Reading a Minibinder Interface on a SnoaL-like Domain Protein, One Variant at a Time

The target is a SnoaL-like domain-containing protein from Aspergillaceae, and the binder is an 82-residue minibinder built mainly from three helices. All structures and binding effects described here are computed by a structure prediction model; none has been measured in a laboratory.

Target sequence: MKMTSTLHRTTLNFLEVFETLSLEKFLSVLTPDAEYIIAPASSSMPVLKVGDNFAEHVRGLNSILDGFPMFPKEILENEEKGQVTIWATSLAGFKDEVKDSGLSEEEWAYRGEYIIIVTMDETREKIVRVVEFMDSRLTERLKVLFSRAKKNLDKIKAEEKEQVGDR

Starting binder sequence: SPLPDDPEERRDVLLANAREFLRQMAANAKANGNEDLEDLDGVDFDAMPPDDVMDAMFDAAPAGSMAWFGVLGAYFQYREDR

Co-folded model of the target and the binder:
């Protein structure tokens, strides 16, 4: 029976971060100077320094999302290079308070698809680089959902501020 | 570098980071010929009002990316701190 490698466990820990958007879990799997690269390049995303702002901002996401669980279809490990390629889907879990009845639950349930390449440090316990190749066609639909959720949250915050001011 | 605990200091850091993010997005969009982001070309993000900077950051980045958690988190954290 083959023992589970450190590289394999770190891969599973990385995927788990997205299920509940746990800041502590996020910080446990990435180095402070880890780089996060979004592909394709036509997305125009800069290379993100995950250990600086990225992990610390996850808390804010919990205002619109319960989670963004990832579901691996395949995990391909290269122990020698400390790299793992993951083919996965996702499911956006929008909080009830940012959804409106103008869309059905099925319409709010965005599903994405990705190829993710993670590169680990010498210990295989921490990730130093992530490349996330996303399905560009699906991104347009999710952008609509996030913009709608943002508008709904802005209305809630404006109503709360106005009610406080009336008192 | 971790974010400050003080909401006003944290808000200022989040804003500065958003301005730099937009400058990098604009440069990448120009280099890649991304017509969807051509409105970012030539913009002085330092002169842009803070709430407009944060809205522009939210609008410019592709939604649904797992890397986006940081950008979305920054947006909503700024909204709480302002």

In the starting model, the binder's helix 1 lies along the target loop S44-M45-P46. F21, Q24 and M25 pack there, while N28, N32 and N34 hydrogen-bond to the backbone around it. Helix 2 brings F58 and D55 to target F146 and K150, with D55 forming a salt bridge to K150. Helix 3 is the greasy core: M66, F69, L72 and F76 meet target residues such as F18, F54, L61 and I64, and R79 pairs with target D154.

The first variant is F21Y/D55G/L72F. In the parent, F21 packs on target M45 and P46, D55 salt-bridges K150, and L72 packs on L61 and F146. Predicted affinity decreases, so the parent stays. The model gives no reliable pose from which to read new contacts. One likely factor is D55G, since glycine has no side chain to pair with the lysine.

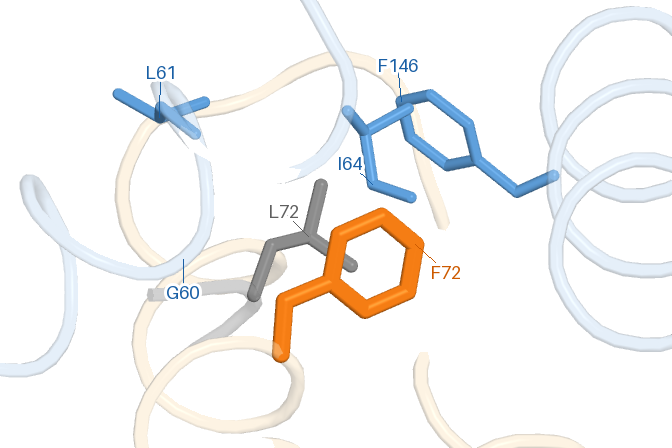
Close-up of L72F, with the old side chain gray, the new one orange and target residues G60, L61, I64 and F146 blue. Only one of the repeated predictions is pictured each time, with dashes for its possible hydrogen bonds; only those that persist from model to model count as bonds in the text.

Next comes F21L/A63D/M66Q. F21 packs on target M45 and P46, A63 on L142, K143 and F146, and M66 on F18, M70, I116 and E132. Predicted affinity decreases sharply, and the parent is kept. The pose is too uncertain to show what replaces those contacts, but M66Q puts a polar group among mostly nonpolar neighbors, which may contribute.

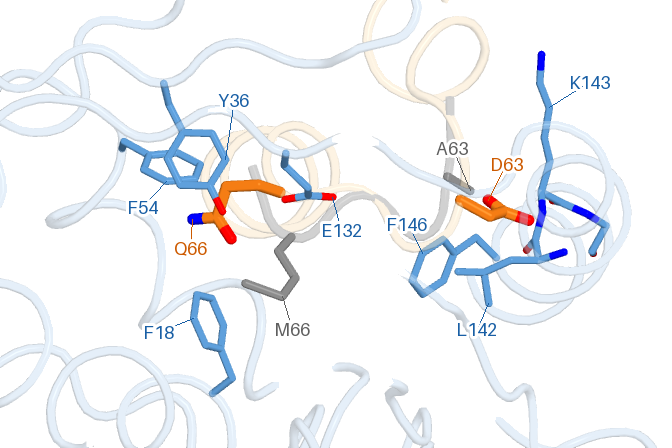
Close-up of M66Q and A63D, laid onto the earlier design's pose, with target residues including F18, F54, E132, K143 and F146.

The third variant, L3A/Q24R/Y75E, touches three separate spots. L3 packs on target E56 and H57 and makes a backbone hydrogen bond to E56; Q24 packs on P46; Y75 packs on K150. Predicted affinity is essentially unchanged, and the parent remains. A3 keeps only its packing on E56, R24 still packs on P46, and E75 gains a salt bridge with K150. Perhaps the new charge pair offsets the contacts lost at position 3.

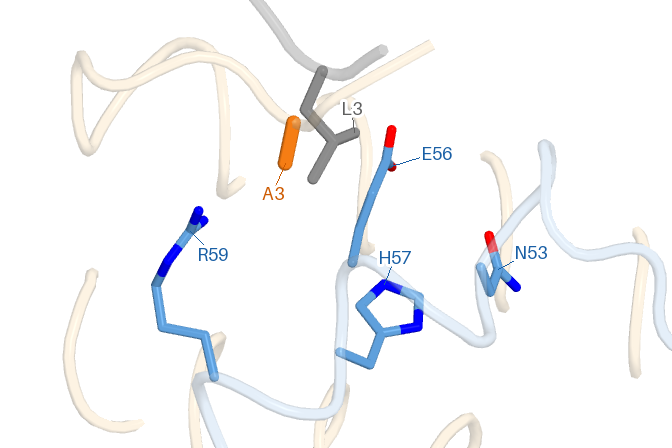
Close-up of L3A, with target residues N53, E56, H57 and R59.

F76R is a single substitution on helix 3, where F76 packs on target G60, I64 and L153. Predicted affinity decreases, and the phenylalanine stays. No dependable pose emerges, so the contacts cannot say why.

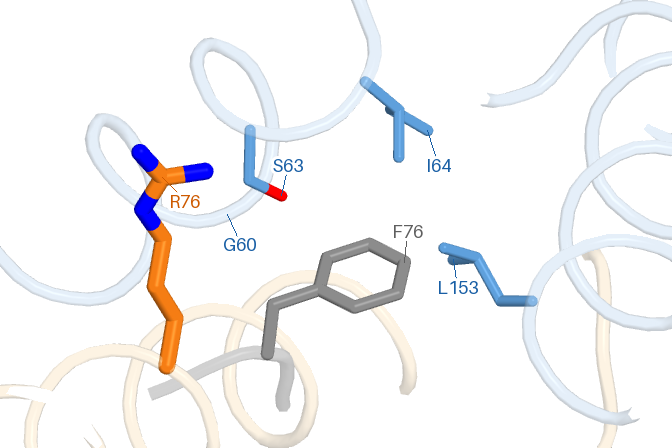
Close-up of F76R, with target residues G60, S63, I64 and L153.

F58I, also alone, changes the helix 2 residue that packs on target F146, S147 and K150. Here too predicted affinity decreases, and the parent is unchanged. New contacts cannot be read with confidence. Isoleucine is smaller and lacks the aromatic ring, so it probably covers this patch less well.

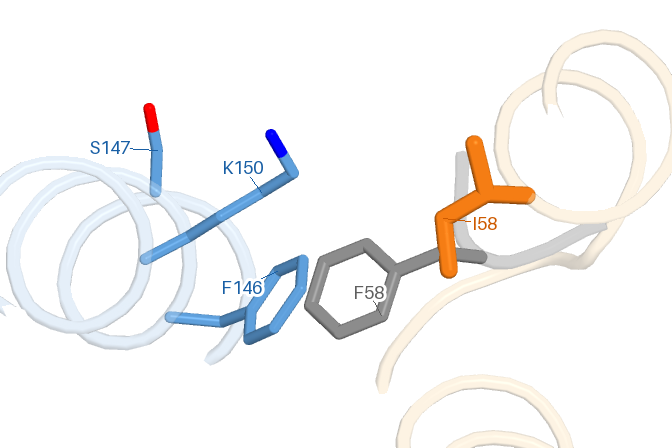
Close-up of F58I, with target residues F146, S147 and K150.

F69Y adds one hydroxyl group to a helix 3 side chain surrounded by target F18, L21, F54, V58 and L61. Predicted affinity decreases, and F69 is retained. Though the variant's pose is unclear, a polar hydroxyl is likely unwelcome in such a nonpolar pocket.

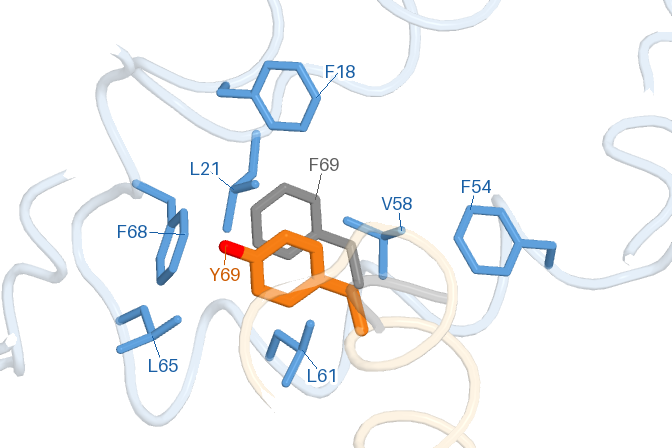
Close-up of F69Y, with target residues F18, L21, F54, V58, L61, L65 and F68.

In Q24Y/L37I/A67S, Q24 packs on target P46, L37 only brushes S44, and A67 packs on Y36 and I38 while its backbone hydrogen-bonds to E132. The variant's predicted affinity decreases, leaving the parent in place. There is no trustworthy pose to compare, and the three substitutions cannot be separated. Serine's polarity beside I38 is one possible cost.

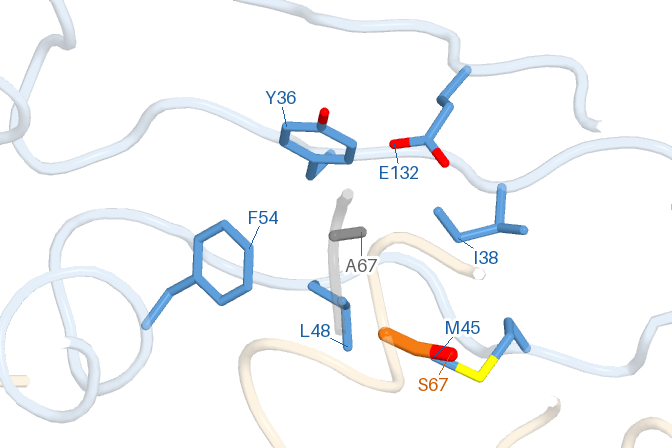
Close-up of A67S, laid onto the earlier design's pose, with target residues including Y36, I38, M45 and E132.

N32Q lengthens a helix 1 side chain that hydrogen-bonds to the backbone of target A41. Predicted affinity increases, and N32Q is carried forward into a new parent. Q32 keeps the bond to A41 and adds one to S44. The extra length probably lets the same amide chemistry reach both residues.

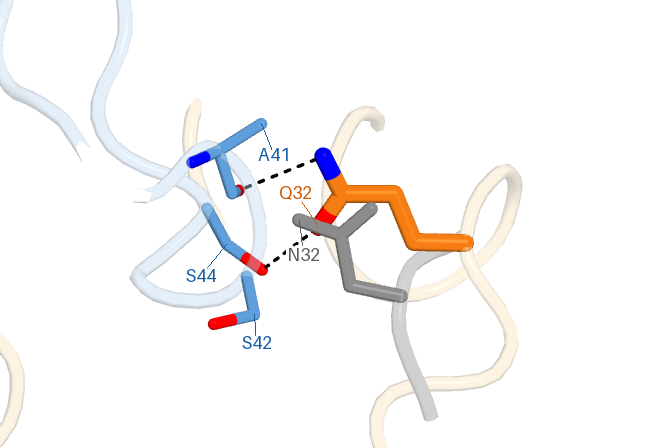
Close-up of N32Q, with target residues A41, S42 and S44.

On this parent, the next variant is A67R/R79M/E80D. A67 packs on target Y36; R79 salt-bridges D154 but sits near the like-charged K150; E80 salt-bridges K157. Predicted affinity probably decreases, though with some doubt, and the parent stays. R67 now packs on I38, M45 and L48, M79 has no steady contact, and D80 keeps its salt bridge. Placing arginine's charge among nonpolar side chains may be part of the cost.

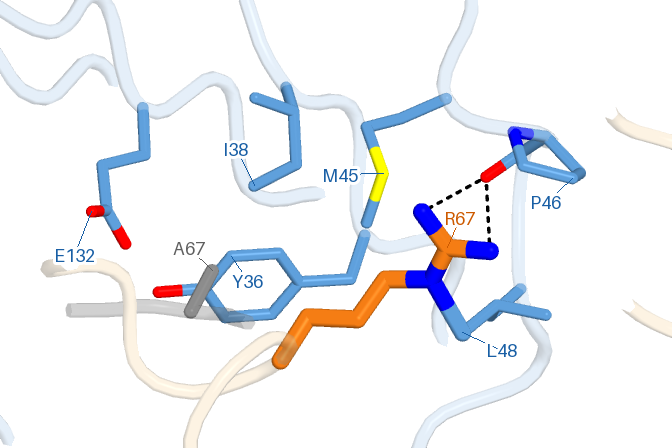
Close-up of A67R, with target residues Y36, I38, M45, P46, L48 and E132.

F21K/M25R/F76Y alters two helix 1 residues and one on helix 3. F21 packs on target M45 and P46, M25 on S44 and M45, and F76 on L61, I64 and K150. Predicted affinity falls by a large margin, so none of the three is kept. The model does not settle on a pose. Two new positive charges facing M45 and P46, which offer them no opposite charge, may well hurt.

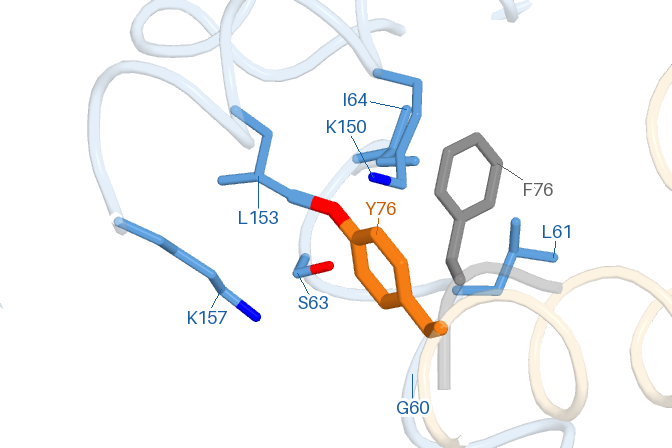
Close-up of F76Y, with target residues including L61, I64, K150 and L153.

The variant Q24M/N34D/L37A works around the same target loop. Q24 packs on P46, N34 hydrogen-bonds to S44 and to the backbone of S42, and L37 grazes S43 and S44. Again there is a large decrease in predicted affinity, and the parent holds. With the pose unresolved, the likeliest suspect is N34D, which trades a neutral amide for a negative charge where two hydrogen bonds were made.

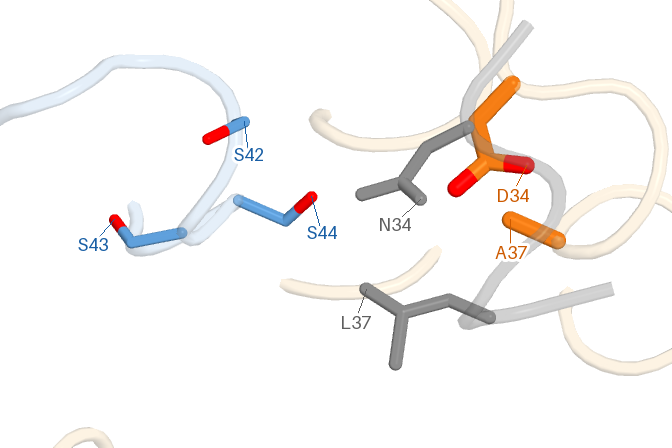
Close-up of N34D and L37A, with target residues S42, S43 and S44.

S1Q/P50D/G73A mostly changes residues with little contact: S1 brushes target G51 and N53, P50 has no steady contact, and G73 lies lightly against H57, G60 and L61. Predicted affinity decreases, and the parent is kept. Q1 still only brushes the target, D50 touches nothing steadily, and A73 packs on G60. Elsewhere some contacts appear and others vanish, so the contacts do not clearly explain the drop.

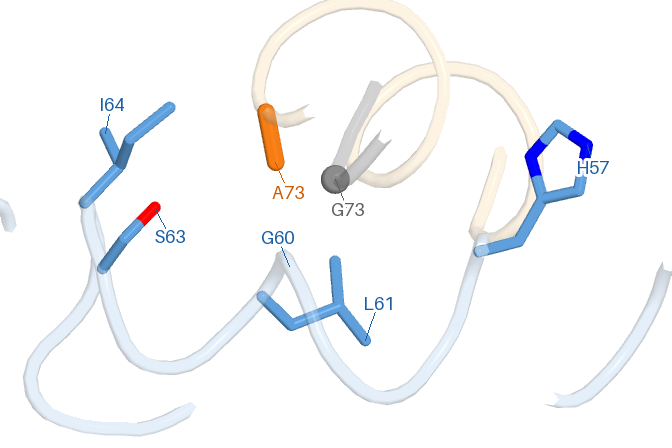
Close-up of G73A, with target residues H57, G60, L61, S63 and I64.

In A29Q/D59S/A74L, A29 barely meets target S44, D59 makes a backbone hydrogen bond to K143, and A74 packs on H57. Predicted affinity decreases greatly, and the parent survives. No new contacts can be read reliably. Leucine at 74 may be too bulky for a spot where alanine already packs closely.

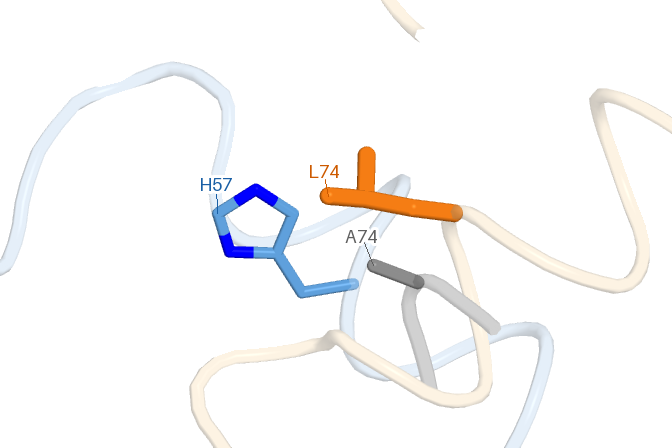
Close-up of A74L, with target residue H57.

F21L/S65P/R79L combines a smaller helix 1 residue with two helix 3 changes. F21 packs on target M45 and P46, S65 packs on and hydrogen-bonds to E132, and R79 salt-bridges D154 near K150. Predicted affinity increases, and all three substitutions pass into the new parent. L21 keeps only P46, and L79 barely touches K150 and D154, but P65 packs on F18, F68, Y114 and E132. That added nonpolar packing may outweigh the lost polar contacts, although no variant isolates it.

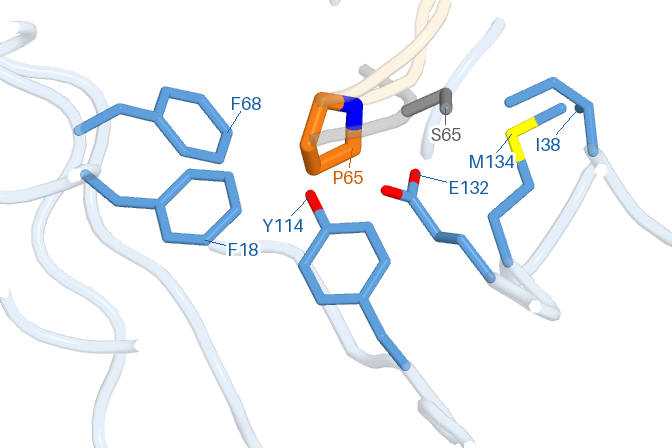
Close-up of S65P, with target residues F18, I38, F68, Y114, E132 and M134.

The new parent is then changed by L21V/M66R/E80S. L21 packs on target P46, M66 on Y36, I38 and F54 with a backbone hydrogen bond to E132, and E80 salt-bridges K157. Predicted affinity decreases markedly, so the parent stands. V21 loses steady contact, R66 keeps Y36 and the backbone bond but not I38 or F54, and S80 only grazes K157. The lost nonpolar packing and the lost charge pair together plausibly account for the fall.

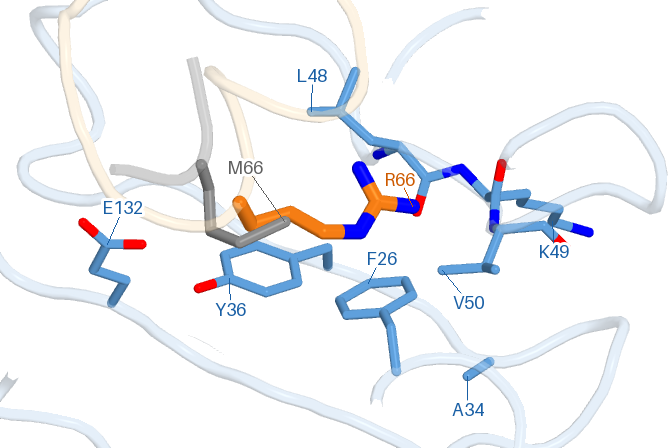
Close-up of M66R, with target residues including Y36, L48, K49 and E132.

P62V/L72N/F76R revisits arginine at position 76 in a different setting. P62 packs on target S43, M45 and M134, L72 on F146, and F76 on I64 and K150. Predicted affinity increases, and this variant becomes the parent. The pose shifts: V62 packs on K143 and N72 on I64, while R76 packs on N62 and L153, hydrogen-bonds to the backbone of S63 and salt-bridges E97, despite K95 and K157 nearby. The pairing with E97 probably helps, but since F76R alone lowers predicted affinity in the starting design, its value seems to depend on context.

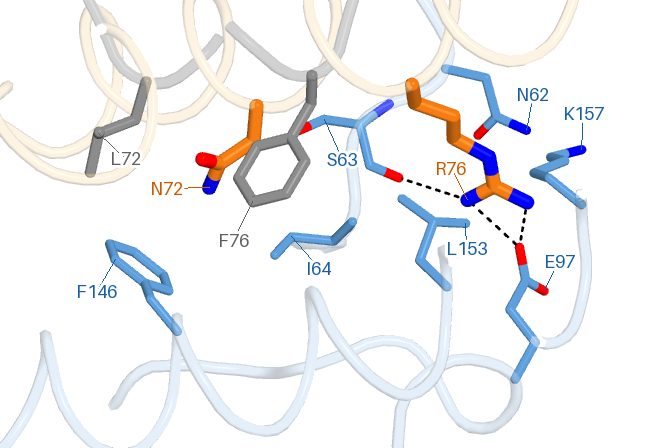
Close-up of F76R and L72N, with target residues including S63, I64, E97, F146 and L153.

The last variant is D59Q/A60S/R82Q. D59 salt-bridges target K150, A60 has no steady contact, and R82 makes a backbone hydrogen bond to K161. Predicted affinity drops heavily, and the parent is retained. The pose is not dependable, but neutral glutamine cannot replace aspartate's charge pairing with K150, a likely part of the loss.

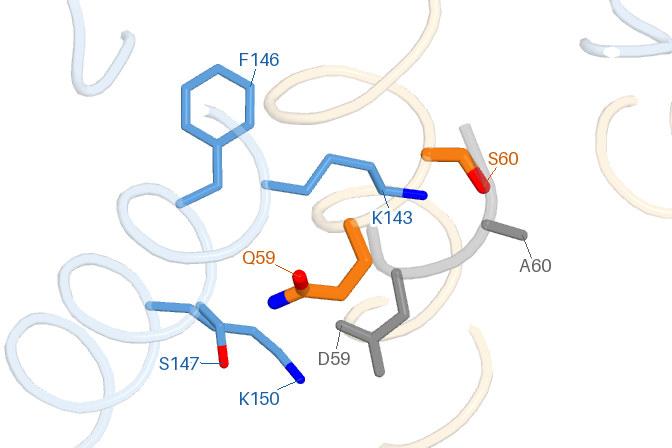
Close-up of D59Q and A60S, laid onto the earlier design's pose, with target residues K143, F146, S147 and K150.

The best design is therefore the parent left by P62V/L72N/F76R. It differs from the start by F21L, N32Q, P62V, S65P, L72N, F76R and L79 in place of R79, and its predicted affinity is far higher than the starting design's.

Final binder sequence: SPLPDDPEERRDVLLANARELLRQMAANAKAQGNEDLEDLDGVDFDAMPPDDVMDAMFDAAVAGPMAWFGVNGAYRQYLEDR

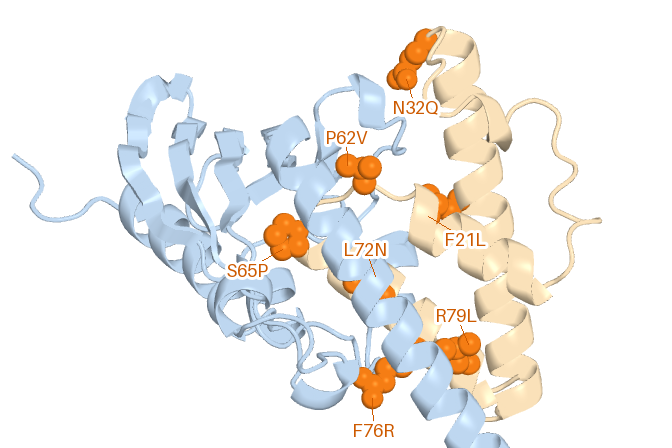
The whole final complex, with the target pale blue, the binder pale orange and the side chains that differ from the start shown as orange spheres.

Taken together, the predictions favor a binder that matches each part of this target with a different chemistry. Along the target's A41-P46 stretch, they favor neutral side chains that hydrogen-bond: Q32, supported by a variant of its own, with N28 and N34 beside it. Leucine at 21 is compatible with the best design, while the variants bringing lysine or valine there do poorly, always in company.

Against the nonpolar pocket around target L21 and V58, F69 should stay phenylalanine, as even an added hydroxyl costs predicted affinity. F58 likewise favors its aromatic ring over isoleucine. M66 is best left nonpolar, and A67 small, though those variants carried other changes too.

The target's lysines call for acids: D55 and D59 pair with K150, and E80 with K157. Variants that remove these charges do worse, but never as single substitutions. Proline at 65 and leucine at 79 arrive together, so their separate worth is unknown. Position 76 is the subtlest: arginine can reach target E97, yet it is predicted to help only alongside other changes. What to avoid, then, is polarity in the greasy pocket, positive charge facing M45 and P46, and the loss of acids beside the lysines.